The target is a bacterial transcriptional repressor, or possibly one domain of it, and the binder is a nanobody.

Target sequence: MDRKKNICLSIDEIKAQLVSANVKPTAQRVAICQFVLCDADHPTADEVKLWADRNFPMMSRATIYNTLNKLVEIGLLKEVKLAHSNKVMYDNNTLHHYHFFDEKTGKLFDIDPKTVKLKANLPEEFSIKQIDVTLHGKKS

Starting nanobody: DVQLVESGGGLVQPGGSLRLSCAASESIFRGNPMAWYRQGPGEQRELVAVIDVAGGTYYADSVKGRFTISRDNAKNMVYLLMSNLRPEDTAVYYCNRNRRDPWGQGTQVTVSS

A model of the two together, with the target as the first chain:
């Protein structure tokens, strides 16, 4: 059974999101969106470029970066910046969650916040709105 | 918990107006585009309107000029102001984070003379 399941945005919904961002929904841009939002698992920009070179060989790097930046701006993607690294990965799971970075493979995994127990004892003047956690280790 | 709660539906005559509300958990709402969908009797769920994080909007052609989507980021609320309602607008209306689980129960809108 394919883990992709039936939950990803349709082509028409991708076009709607691009139009909402005042971006013309060209075939190239829709394809980048479909790959990043539906098919890829925490890709870097270079990994998106590699995919694009195989599927749309004349697509410019500018088109790729501009499309990725727009997806982040409108909230369909999030950037994941790793501690002690300048590497940026893209996350299409925008419901709040944590990550595990496998140092052995360089892969990033989504972690349910319920599985991580944290305790914060801050003075009353600090109001926590969100806690972000990235775990670093090795996955067997 | 992660929840979506739609409200504001009802029975209305053609030409009337309704304002739908959607209360979303912060984990669903914060930093995400939100949308309204509708599902008529025996029909597939269709996209009605989108509002992105930057405030950009999209409307399906069938509702453009009659419906207005808005969001209140401080309250984690999404709204759909529906004007000049037609019998074809009769459906269960759902708000959602881009066709992702979870879904709410929806709110019924019935346009009938």
């Amino acid at each position: 059974m394919d883990r992709k399941k039936n939950i990803c945005l349709s082509i028409d919904e991708i076009k709607a999101q691009l139009v909402s961002a005042n971006v013309k929904p060209t075939a190239q841009r829709v394809a980048i969106c479909q790959f990043v939002l539906c098919d890829a698992d925490h890709p870097t920009a270079d990994e998106v470029k590699l995919w694009a070179d195989r599927n749309f060989p004349m697509m410019s790097r500018a088109t790729i970066y501009n499309t990725l930046n727009k997806l982040v701006e409108i909230g369909l993607l999030k950037e994941v910046k790793l501690a002690h690294s300048n590497k940026v990965m893209y996350d299409n799971n925008t419901l709040h969650h944590y990550h595990f970075f496998d140092e052995k493979t360089g892969k990033l995994f989504d972690i349910d916040p319920k599985t991580v127990k944290l305790k914060a004892n801050l003075p009353e003047e600090f109001s926590i709105k969100q806690i972000d956690v990235t775990l670093h280790g090795k996955k067997s | 918990d992660v929840q979506l709660v739609e409200s504001g539906g009802g029975l209305v005559q053609p030409g009337g107006s309704l304002r739908l509300s959607c209360a979303a958990s912060e984990s669903i709402f914060r930093g995400n585009p939100m949308a309204w969908y509708r599902q008529g009797p025996g029909e597939q769920r269709e996209l009605v309107a989108v509002i992105d994080v930057a405030g950009g909007t999209y409307y399906a052609d069938s509702v453009k000029g009659r419906f207005t989507i808005s969001r209140d980021n401080a309250k984690n609320m999404v709204y759909l102001l529906m004007s000049n309602l037609r019998p074809e607008d009769t459906a269960v209306y759902y708000c959602n984070r881009n066709r992702r689980d979870p879904w709410g129960q929806g709110t019924q809108v019935t346009v009938s003379s």

The site includes the target's helical residues E13, A16, Q17, V19, S20, E73 and I74, and its loop residues L9, G75, L76 and N92 to L95. Numbering runs sequentially along each chain and follows no antibody scheme. Every structure and binding outcome here is computed, and none is measured.

Step 1. The binder's framework-adjacent Y58, in CDR2, rests against target A16, V19 and S20. Does the Y58V variant match, exceed or fall short of the starting design's predicted binding?

Result: It falls far short, and no reliable pose emerges. Valine is probably too short to cover the helix as the ring does.

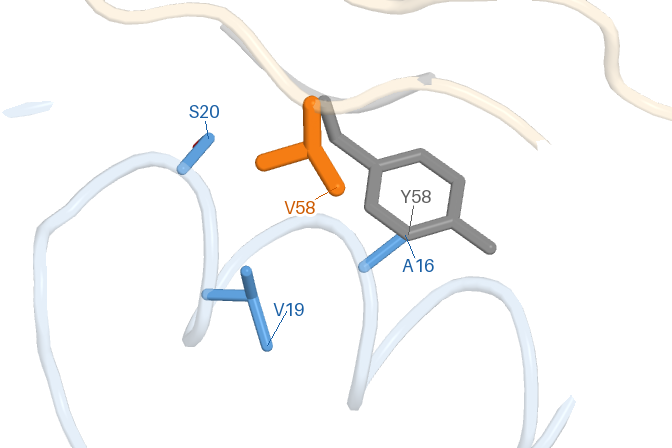
Y58V is overlaid on the earlier pose, with the old side chain gray, the new one orange and target A16, V19 and S20 blue. Dashes in these pictures mark polar contacts in a single prediction; the text counts only contacts that most of the models share.

Step 2. Binder D101, in CDR3, has no steady contact with the target. Is the D101G variant predicted to have less affinity than the starting design?

Result: No, it has more, and D101G is carried forward. Glycine makes no steady contact either, though binder P33 now meets target Q17. The contacts leave the gain largely unexplained; a more flexible loop may contribute.

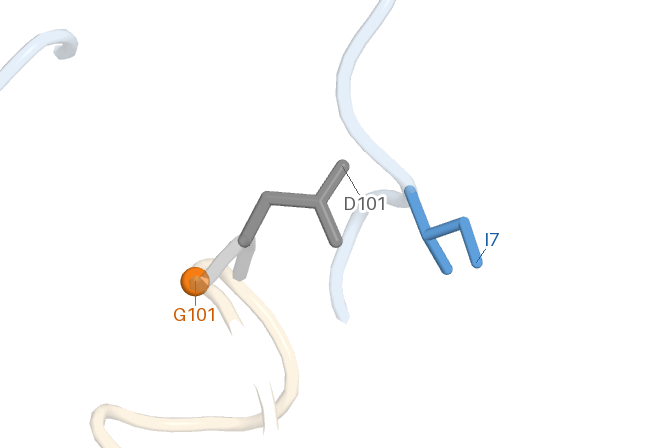
D101G is shown with target I7.

Step 3. Binder R30, in CDR1, hydrogen-bonds to target Q130, while binder N98, in CDR3, lies against target L9 and hydrogen-bonds to Q17. Suppose R30N and N98S are introduced. What happens to binding?

Result: Little change is predicted, and neither is kept. N30 preserves the bond to Q130, but S98 only grazes target L9 and E13. Binder E26 gains contact with target K129, perhaps offsetting losses that include binder V53's backbone bond to target I74.

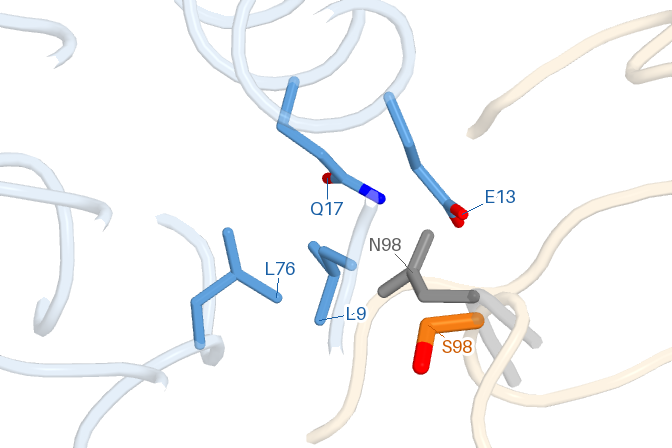
N98S is shown with target L9, E13, Q17 and L76.

Step 4. Binder P33, in CDR1, nestles against target Q17, G75 and L76. Does P33R match, exceed or fall short of the best design so far?

Result: Its predicted binding falls far short, with no dependable pose. A long, charged arginine probably cannot fit where the compact proline sits.

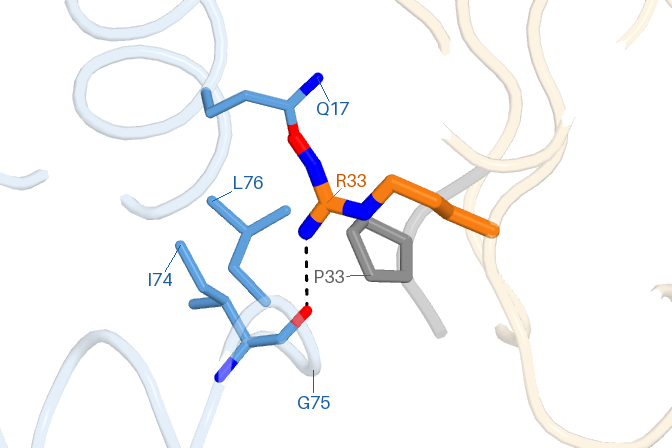
P33R is shown with target Q17, I74, G75 and L76.

Step 5. In CDR3, binder R99 lies against target E13 and forms a salt bridge with it. Binder R100 contacts target L9 and hydrogen-bonds to the backbone of N92. Does a variant with R99Y and R100W retain less affinity?

Result: Yes, far less is predicted, and its placement is uncertain. The aromatic rings may sacrifice polar contacts or crowd the site, but their effects cannot be separated.

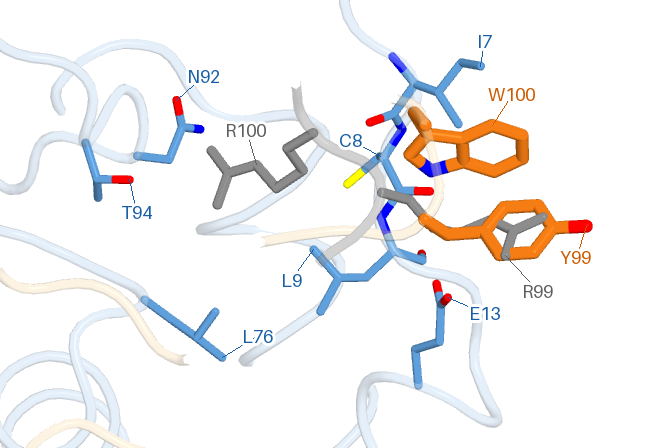
R99Y and R100W are overlaid on the earlier pose near target L9, E13 and N92.

Step 6. In CDR1, binder I28 brushes target L95, and binder N32 hydrogen-bonds to the backbone and side chain of target T94. Suppose I28W and N32P are introduced. What happens to binding?

Result: It is expected to weaken, and the pose is unresolved. Proline cannot donate asparagine's hydrogen bonds, a plausible cost, although the bulky tryptophan may also matter.

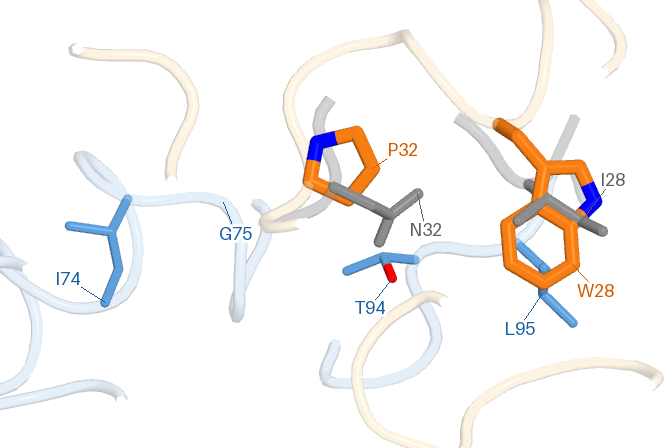
I28W and N32P are shown with target T94 and L95.

Step 7. Binder R30 hydrogen-bonds to target Q130, and binder G31 only grazes target G75. With R30M and G31L, does binding match, exceed or fall short of the best design so far?

Result: It is predicted to fall far short, without a reliable pose. Methionine cannot keep the side-chain bond that arginine and asparagine make, and leucine may strain a loop that needs glycine. Either could be responsible.

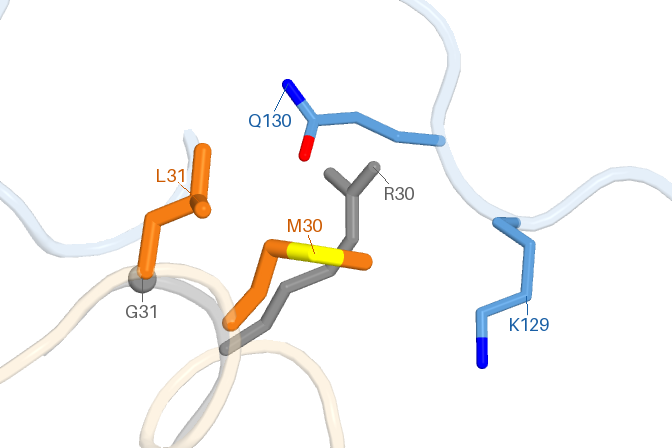
R30M and G31L are shown with target K129 and Q130.

Step 8. Binder I28 makes only glancing contact with target L95. Does the I28F variant retain less affinity?

Result: No, predicted affinity is about the same, and I28 stays. The ring settles against L95, but binder V53 loses its backbone bond to target I74, so gain and loss may cancel.

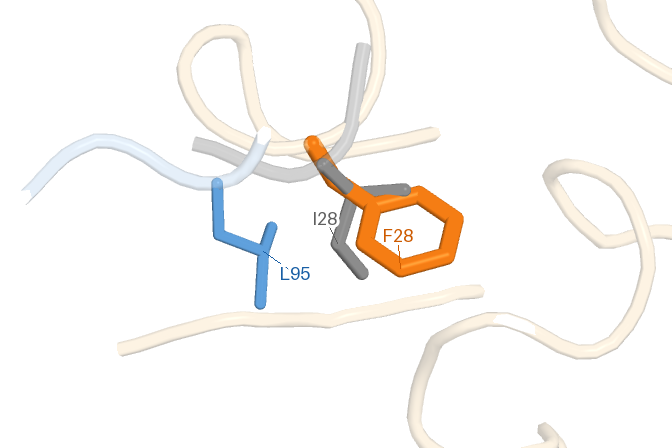
I28F is shown with target L95.

Step 9. Binder P33 sits against target Q17, G75 and L76, while binder G56, in CDR2, skims target S20. Suppose P33L and G56R are introduced. What happens to binding?

Result: It is predicted to weaken greatly, and no trustworthy pose is found. Both mutations enlarge small residues close to the target, so crowding at either position is plausible.

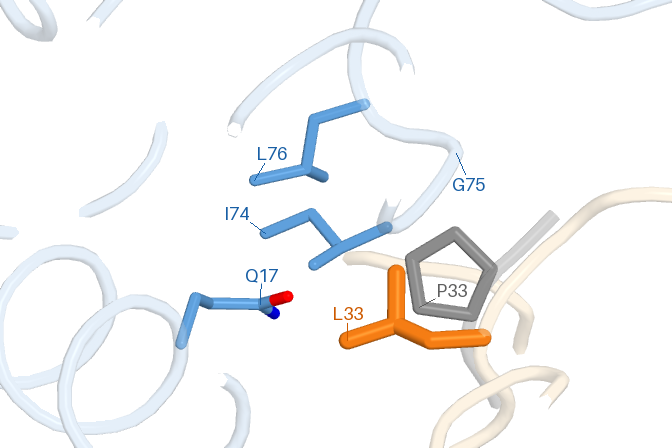
P33L is shown with target Q17, I74, G75 and L76.

Step 10. Binder G31 brushes target G75. Binder V53, in CDR2, leans on target I74, and their backbones share a hydrogen bond. With G31F and V53I, does binding match, exceed or fall short of the best design so far?

Result: Computed binding falls far short, with the pose uncertain. Replacing glycine with a ring is the more drastic change, but this pair alone cannot assign the blame.

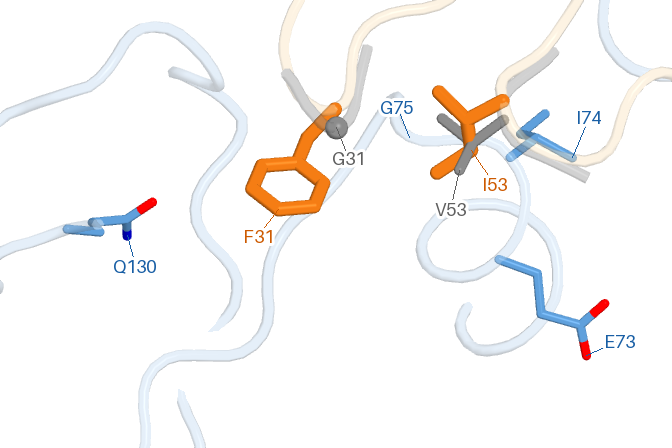
G31F and V53I are shown with target E73, I74, G75 and Q130.

Step 11. Binder P33 contacts target Q17, G75 and L76, and binder Y58 covers target A16, V19 and S20. Does a variant with P33W and Y58K retain less affinity?

Result: Yes, predicted affinity is far lower, and there is no reliable pose. Tryptophan may overfill the proline's space, while lysine brings charge to a largely nonpolar patch.

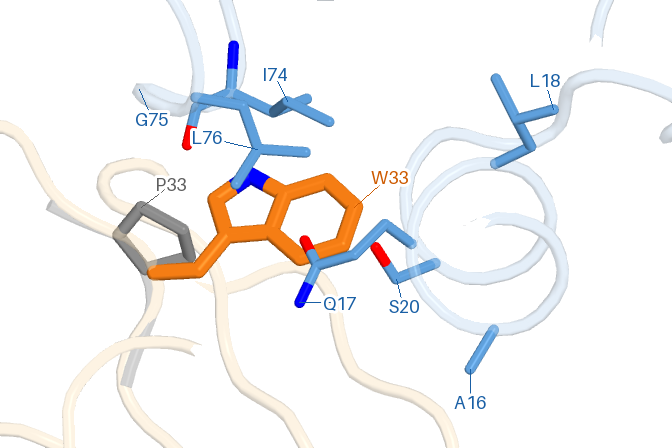
P33W is overlaid on the earlier pose near target Q17, I74, G75 and L76.

Step 12. Binder V53 contacts target I74 and bonds to its backbone, while binder N98 touches target L9 and hydrogen-bonds to Q17. Suppose V53I and N98I are introduced. What happens to binding?

Result: It is predicted to improve, and both are carried forward. I53 keeps the backbone bond and spreads across target E73, I74 and G75, while I98 lies against target L9, E13 and Q17. Binder R99 trades its E13 salt bridge for bonds to the backbones of target L76 and N92, and binder R97 loses its bond to target T94. Broader packing may explain the gain, though neither mutation is isolated. G31F now looks the likelier cause of the loss in step 10.

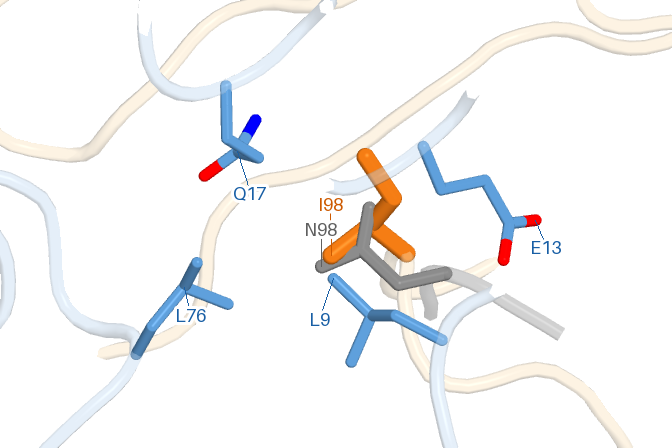
N98I is shown with target L9, E13, Q17 and L76.

Step 13. Binder D52, in CDR2, hydrogen-bonds to target S20 and rests on target I74. Does D52N match, exceed or fall short of the best design so far?

Result: It exceeds it in predicted binding and is kept. N52 holds both contacts and adds a bond to the backbone of S20, probably because an amide can donate a hydrogen bond where aspartate cannot. The gain comes even though binder R100 loses a salt bridge with target E13.

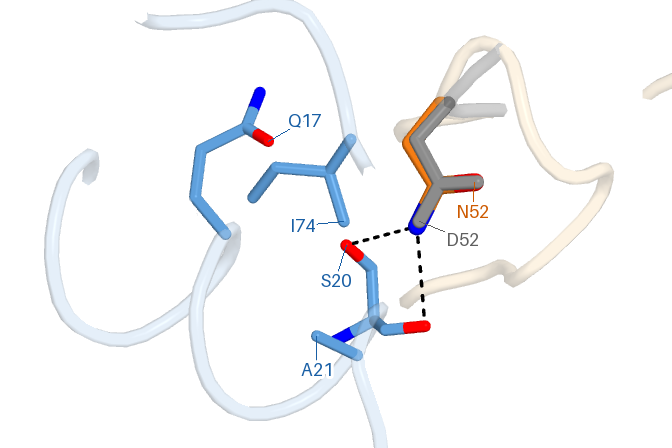
D52N is shown with target Q17, S20, A21 and I74.

Step 14. Binder G31 skims target G75, and binder P33 fits against target Q17, G75 and L76. Does a variant with G31L and P33T retain less affinity?

Result: Yes, far less is predicted. L31 still only grazes G75. T33 keeps the Q17 contact and bonds to the backbone of target I74, but leaves G75 and L76. Lost packing or an altered loop shape may outweigh the new bond.

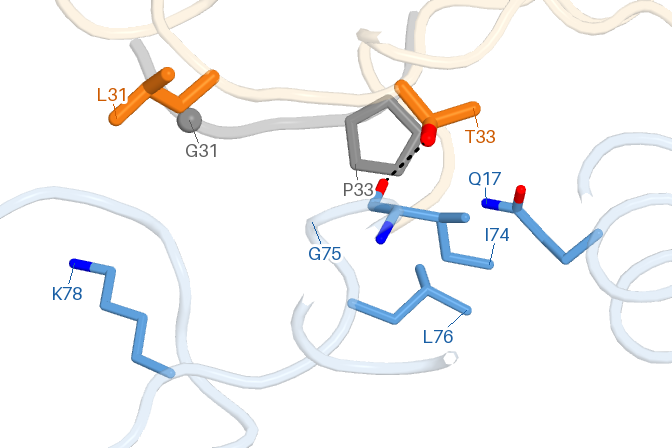
G31L and P33T are shown with target Q17, I74, G75 and L76.

Step 15. Binder G31 brushes target G75, while binder N52 bonds twice to target S20 and touches I74. Suppose G31N and N52D are introduced. What happens to binding?

Result: It is expected to weaken. N31 adds no contact, and D52 loses the bond to the backbone of S20. Undoing step 13 could account for the drop, so the effect of G31N is unclear.

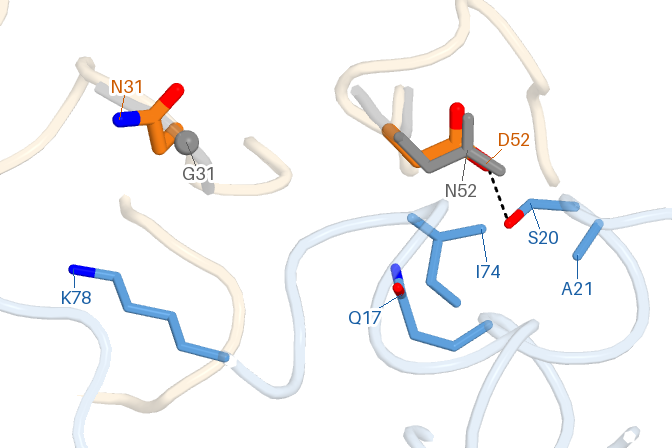
G31N and N52D are shown with target Q17, S20, I74 and K78.

Step 16. Binder F29, in CDR1, has no steady target contact, and binder I98 now rests only on target L9. With F29S and I98N, does binding match, exceed or fall short of the best design so far?

Result: It is predicted to exceed it, and both are kept. N98 holds L9 and regains its hydrogen bond to target Q17, while S29 makes no steady contact. The restored bond may help, though serine could also act indirectly on its loop. This hints that V53I drives the gain in step 12.

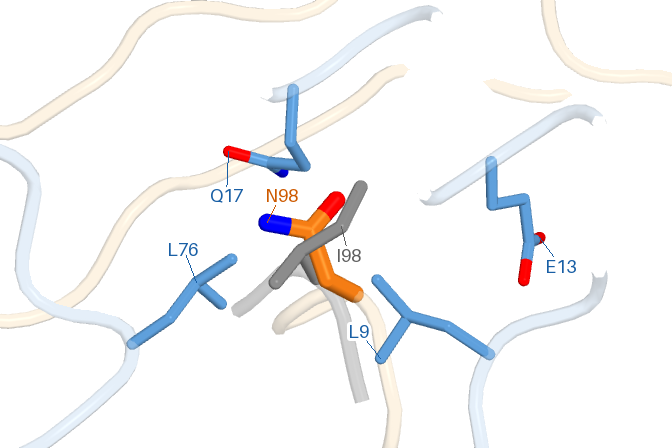
I98N is shown with target L9, E13, Q17 and L76.

Step 17. Binder S27, in CDR1, grazes target L95, and binder P33 lies against target Q17, G75 and L76. Does a variant with S27I and P33L retain less affinity?

Result: Yes, modelled affinity is far lower. I27 still only skims L95, and L33 loses G75. Binder R30 gains a bond to the backbone of target K129, but binder I53 loses its backbone bond to target I74. Leucine may wedge the surfaces apart, consistent with every other variant that replaces P33 faring badly.

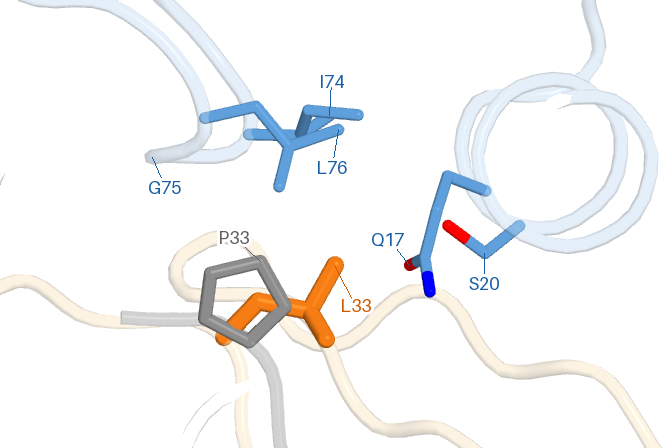
P33L is shown with target Q17, S20, I74, G75 and L76.

The best design overall comes from step 16. It carries F29S, D52N, V53I and D101G, with position 98 back to asparagine. It is predicted to bind far better than the start, and its interface is modelled with confidence.

Final nanobody: DVQLVESGGGLVQPGGSLRLSCAASESISRGNPMAWYRQGPGEQRELVAVINIAGGTYYADSVKGRFTISRDNAKNMVYLLMSNLRPEDTAVYYCNRNRRGPWGQGTQVTVSS

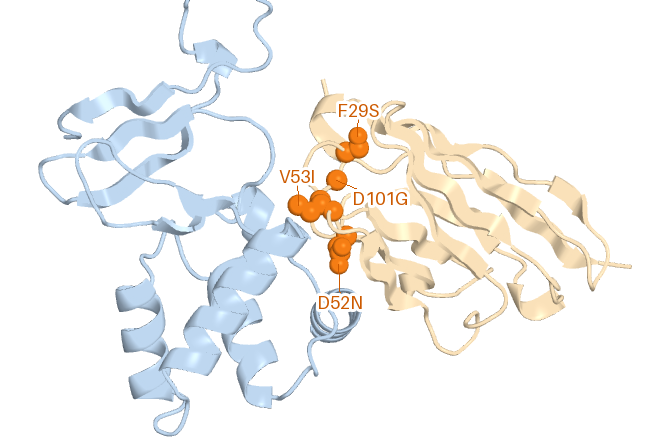
The final complex is shown with the target pale blue, the binder pale orange and the side chains that differ from the start as orange spheres.

Against this target, the predictions favor a close fit around its I74, G75 and L76. The binder supplies this with a compact proline at 33 and a branched nonpolar residue at 53, probably best as isoleucine, whose backbone bonds to target I74. They also favor neutral amides at the polar contacts: binder N52 with target S20 most clearly, and less certainly binder N32 with target T94 and binder N98 with target Q17. Tyrosine at binder position 58 covers target A16 and V19, and glycine is preferred to aspartate at 101. Binder Y37 and L47 against target E13, binder R97 against target T94 and L95, and binder R100 at the backbone of target N92 complete the interface, though none is tested alone.

The predictions argue against replacing binder P33 or shrinking Y58. On the evidence of paired mutations only, they also discourage bulky residues at 31, proline at 32, and aromatic rings at 99 and 100 together.